The starting design was a helical minibinder of 64 residues, set against a MerR family transcriptional regulator from Aneurinibacillus aneurinilyticus. It rested on the target with its first and third helices.

The target sequence: MHTYTAKQITDILQSEGQNINLRTVRYCTQIGILPPLELVGNKRVYTDHHLYYIRAVLTLAKTGESLASIQEKLQSLSLEAIKKISEQMPLYHSERVLENQTHKISED

The starting binder: MSKQERINKLQDQFDAFLKKVTGVSADDDDDDAAAAAAAEKKLKENEKTALSYLERLLRLMLSN

On the first helix, D12 and D15 formed salt bridges with target R23, while Q11, F14, D15 and L18 gathered around target Y27. The third helix ran from target R44, across I31 and L67, to the target's L58 and K62. All the structures and binding outcomes I describe came from computational prediction, with nothing measured.

We began with F14L, and predicted affinity was maintained. Leucine lay against target Y27 as phenylalanine had, suggesting that this contact did not require an aromatic ring. The parent sequence, meaning the best design so far, stayed unchanged.

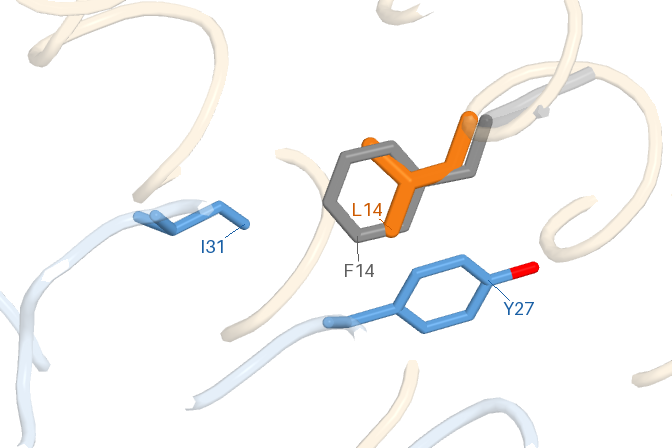
Binder mutation F14L beside target Y27 and I31, with the old side chain gray, the new one orange and target residues blue. Throughout, dashed lines are the polar contacts of just the one model drawn; only those that persist from model to model count as bonds in the text.

The L51E variant's modelled binding paralleled the parent's. On the third helix, glutamate gave up leucine's contact with target I31 but still reached L67, perhaps through its nonpolar stem. It was not retained.

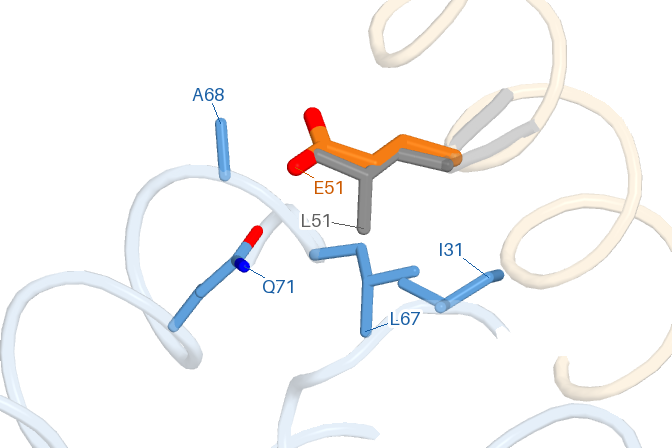
L51E with target I31, L67, A68 and Q71.

With A33V, the complex was predicted to be as stable as before. Both side chains rested on target R44, so the extra bulk apparently added little, and alanine stayed.

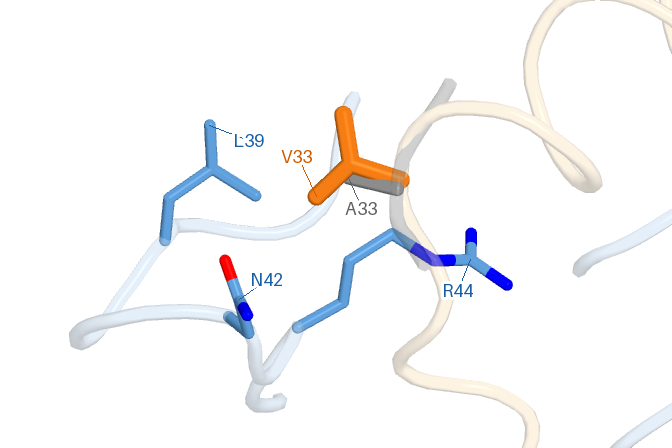
A33V with target L39, N42 and R44.

I'd call L58V neutral for predicted binding. The binder's leucine only grazed a pocket that included target V57, A61 and L67, and valine brushed less of it. There was probably little to lose, and the parent stood.

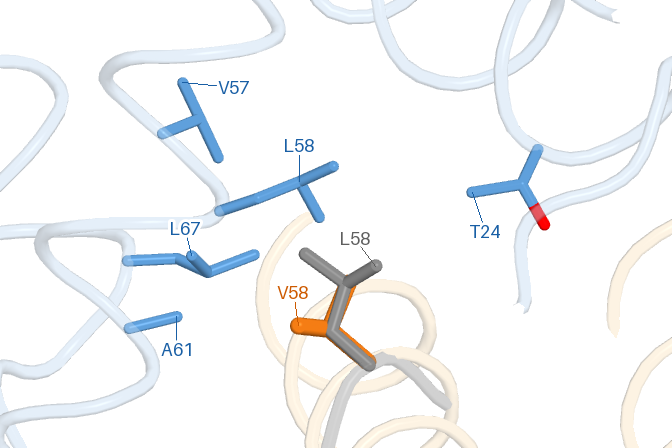
Binder L58V near target T24, V57, L58, A61 and L67.

After L18I/L43F/L54Y/R59K, predicted affinity decreased. Binder I18 still met target Y27, but F43 lost target I31, and K59 lacked arginine's hydrogen bond to the target G64 backbone. Y54 reached further than leucine and bonded to the target T24 backbone, while binder E55 lost its bond to target L67. The tyrosine may have crowded the interface, but no single mutation could be blamed, and the set was dropped.

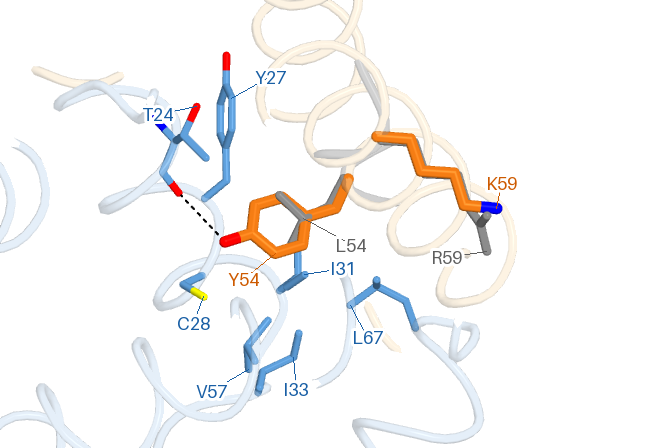
L54Y and R59K, with target residues including T24, Y27, I31 and L67.

The F14Q/L18Q/A36L/L62F variant was computed to bind on a par with the parent. Q14 stayed on target Y27, while Q18 left it to hydrogen-bond with target Q30. The larger L36 and F62 kept their old partners and added target Q30 and A61, respectively. Binder D15, however, lost its bond to Y27. Gains and losses may have cancelled, and nothing was carried forward.

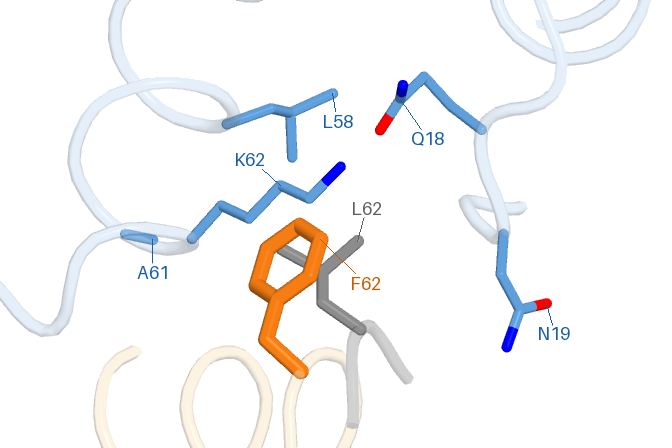
L62F near target L58, A61 and K62.

Once the binder acquired D29Q/D30E/L51M/M61E, the modelled complex was more stable. On the second helix, neither aspartate had held a steady contact. Now Q29 hydrogen-bonded to target Q30, and the longer E30 made a salt bridge with target R26 and a backbone bond with R44. M51 added target Q71 to leucine's contacts, and E61 traded some of methionine's packing for a hydrogen bond to target T24. Engaging the second helix plausibly helped, though the credit belonged to the group. This became the parent sequence.

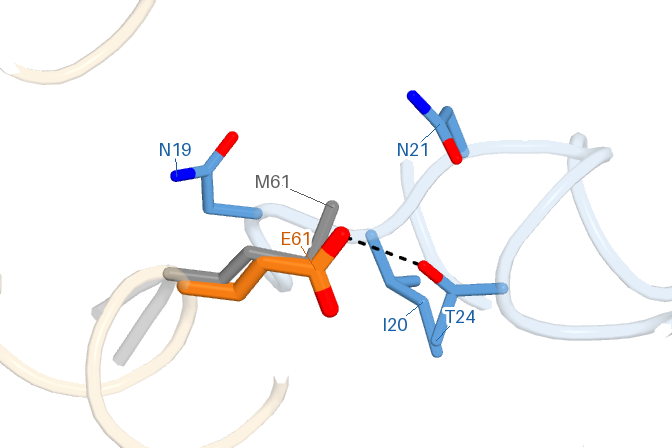
M61E with target N19, I20, N21 and T24.

I'd count K3R/L18I/E30D/E55L as a loser for predicted binding. Binder residue 3 went from a faint contact to none, and I18 remained on target Y27. The shorter D30 lost the salt bridge to target R26, and L55, although it found nonpolar neighbours, gave up glutamate's hydrogen bond to the target L67 backbone. Either polar loss could have mattered, and the parent was kept.

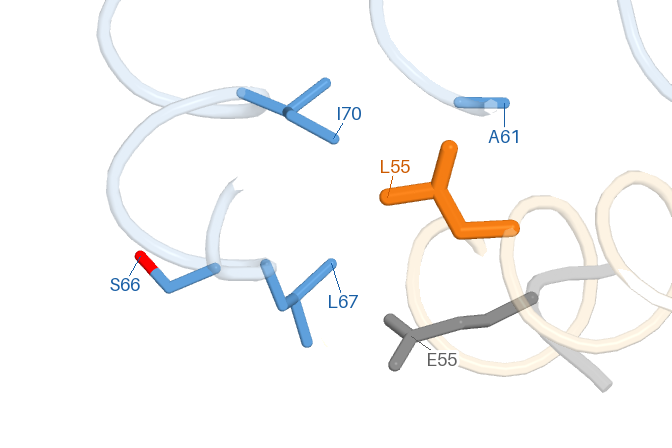
E55L with target A61, S66, L67 and I70.

Following E30G/A50L/M51F/N64L, computed affinity fell. Glycine had no side chain to pair with target R26, and L50 scarcely met target I31, where alanine had sat snugly. F51 added target A68 to methionine's contacts, while residue 64 had no steady partner before or after. The lost salt bridge was again one suspect among several, and the variant was set aside.

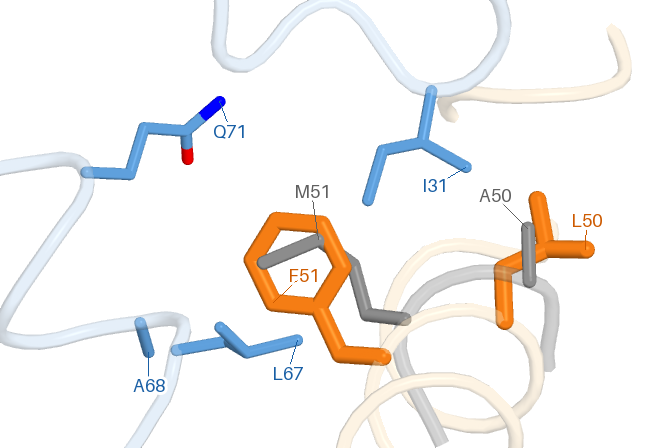
M51F and A50L with target I31, L67, A68 and Q71.

The F14Y/D31S/A36H/N64S variant underperformed the parent in the prediction. Y14 and H36 kept their packing and gained hydrogen bonds to target Q30 and R44, respectively, and S64 stayed uninvolved. But S31 lost aspartate's backbone bond to target N42, and binder Q29 and E30 shed hydrogen bonds too. The new bonds may not have repaid a loosened second helix, and none of these mutations was kept.

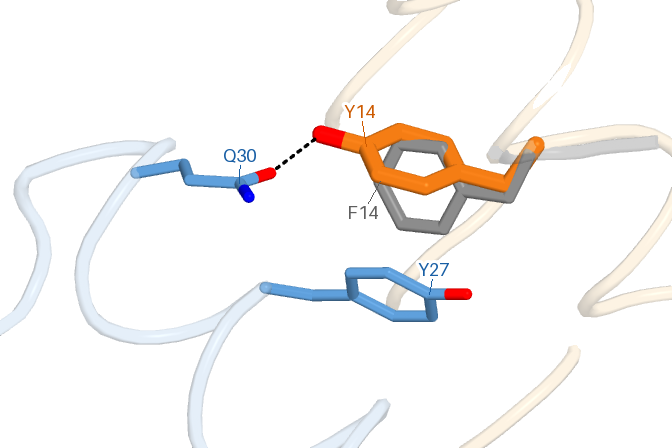
F14Y with target Y27 and Q30.

Given L18I alone, the complex was predicted to be more stable. The branched isoleucine lay on target Y27 just as leucine had, and small gains and losses elsewhere offered no clear explanation. This mutation had appeared in two losing combinations, a reminder that a group's result can hide a useful member. It joined the parent sequence.

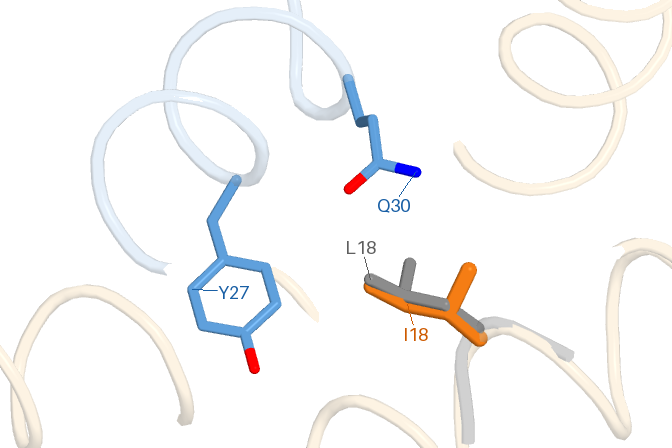
L18I with target Y27 and Q30.

I'd call K3T/Q11N/D15E/L57I a heavy loser for modelled binding. The shorter N11 lost glutamine's hydrogen bonds to target N21 and T24. E15 kept the salt bridge to target R23 but left Y27, I57 no longer touched T24, and T3 lost a marginal contact. My inference was that this polar network needed side chains of particular lengths, although the mutations were not separated. The parent stayed.

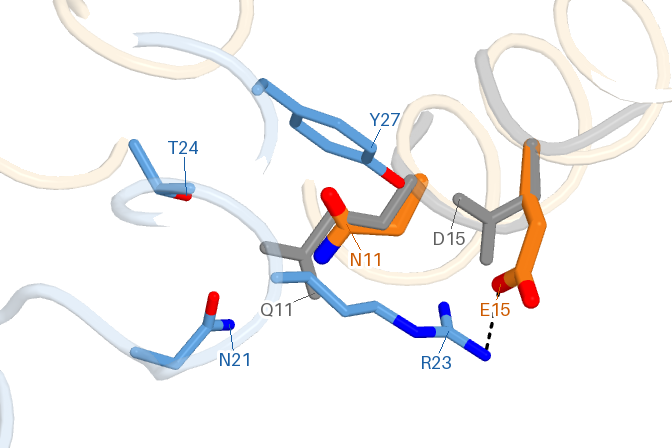
Q11N and D15E with target N21, R23, T24 and Y27.

With N64Q, expected affinity held steady. This terminal binder residue went from brushing target Y92 to having no steady contact, as suited a position outside the main interface. Asparagine was retained.

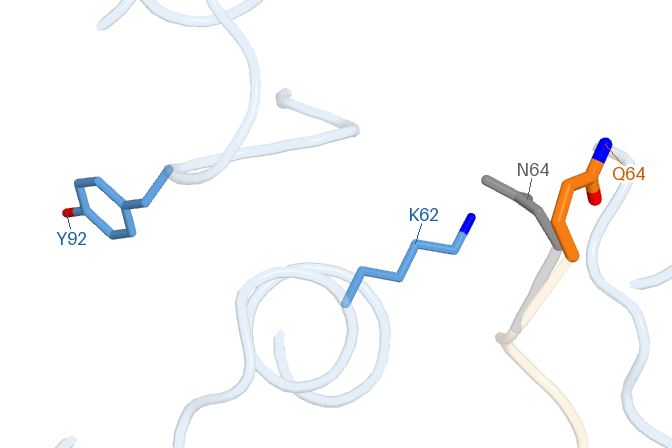
N64Q near target K62 and Y92.

The D15N variant's predicted binding fell short of the parent's. Asparagine, similar in size but uncharged, kept the hydrogen bond to target Y27 and lost both the packing there and the salt bridge to R23. Nearby, binder Q11 lost contacts as well. The charge seemed to help hold this cluster together, and aspartate stayed.

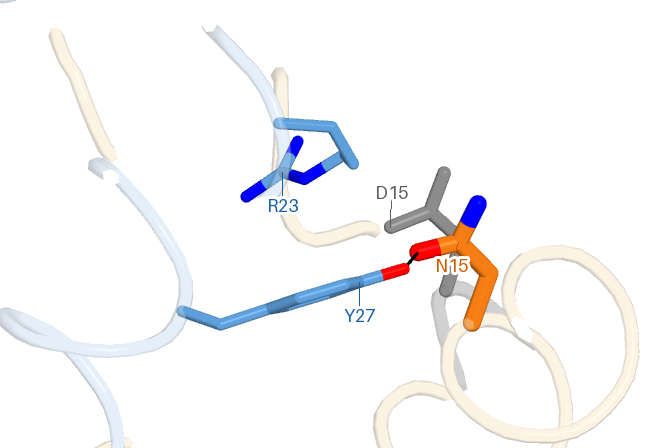
D15N with target R23 and Y27.

When the binder took on D15F, the computed complex was far less stable. Phenylalanine merely leaned on target R23, with neither the salt bridge nor any contact with Y27, and it was rejected. Of the residues tried here, only aspartate supplied both the charge for R23 and the fit to Y27, which probably explained its advantage.

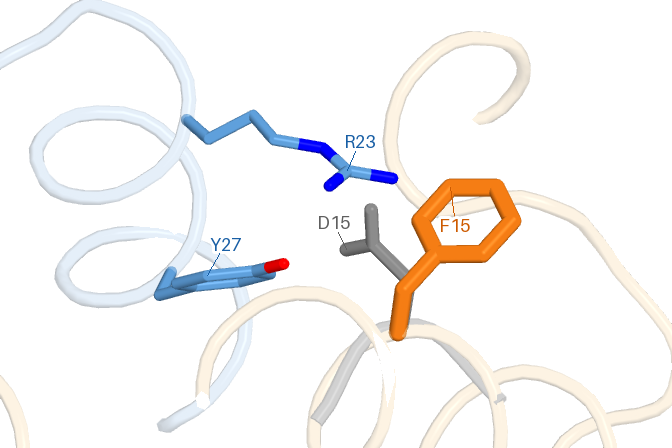
D15F with target R23 and Y27.

I'd put L58M down as a loser for predicted binding. In this parent, the binder's leucine rested on target L67, and methionine added V57, so the contacts did not explain the decline. Since valine had been tolerated earlier, a long, flexible chain may have been the difficulty. Leucine remained.

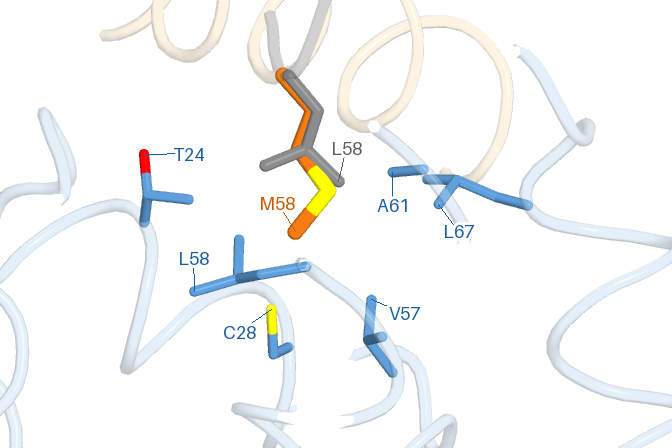
Binder L58M among target residues including V57, A61 and L67.

After A35V, predicted affinity increased. Neither alanine nor valine made a steady contact with the target from this spot on the third helix. An effect on the binder's own structure was possible, but the contacts gave no reason. Valine entered the parent sequence.

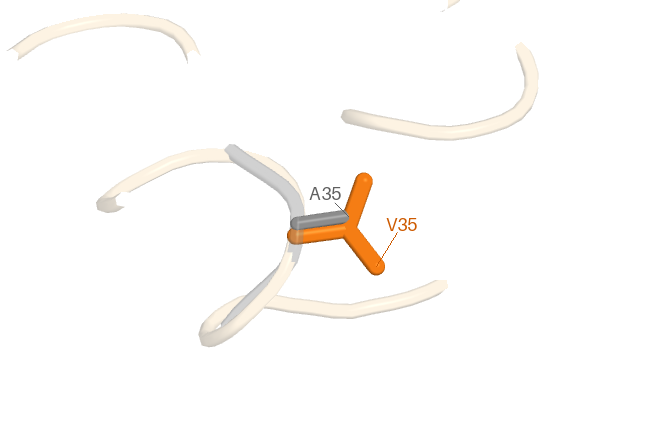
A35V, with no target residue close enough to be drawn.

The L62K variant's modelled binding lagged far behind the parent's. The binder's leucine had nestled against target L58, A61 and K62. Lysine hydrogen-bonded to the backbone of target K62 but abandoned L58 and A61, and it brought a positive charge next to another lysine. With phenylalanine tolerated in an earlier combination, this site appeared to want a nonpolar side chain. Leucine was kept.

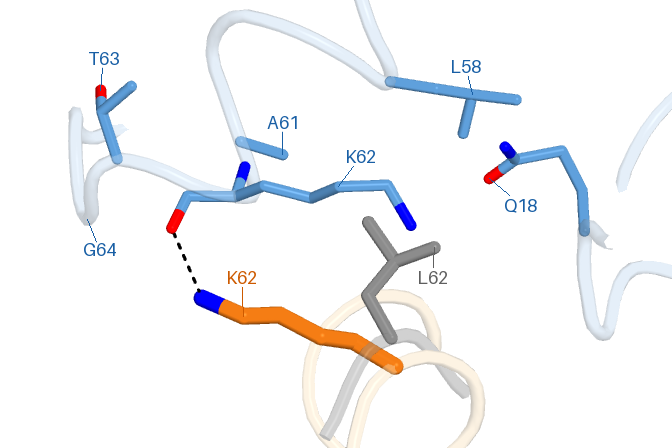
Binder L62K with target residues including L58, A61 and K62.

The best design overall therefore carried L18I/D29Q/D30E/A35V/L51M/M61E. It was predicted to bind far better than the starting design, with a confidently modelled interface.

Its sequence: MSKQERINKLQDQFDAFIKKVTGVSADDQEDDAAVAAAAEKKLKENEKTAMSYLERLLRLELSN

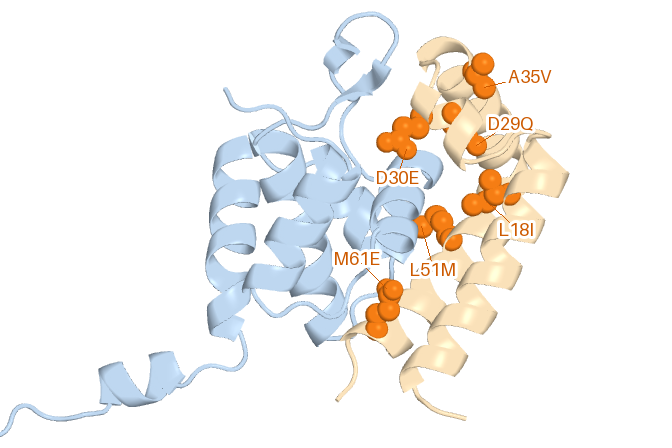
The whole final complex, with the target pale blue, the binder pale orange and side chains that differ from the start as orange spheres.

So what did this target want? The predictions most clearly favored aspartate at binder position 15, engaging target R23 and Y27, and a sizeable nonpolar residue at 62, against target L58 and A61. They also preferred isoleucine at 18 and valine at 35, for reasons the contacts left open.

With less certainty, since these positions changed in groups, they favored glutamine at binder 11 for target N21 and T24, glutamine at 29 for target Q30, and glutamate at 30 for target R26. The same held for glutamate at 55 and 61 and arginine at 59 as hydrogen-bonding partners, and for alanine at 50, methionine at 51 and leucine at 54 over the patch formed by target I31 and L67. Binder positions 14, 33 and 64 allowed some freedom.

The changes to avoid, by these predictions, were replacing the aspartate at 15, putting lysine at 62 or methionine at 58, and probably shortening the polar side chains at 11 and 30.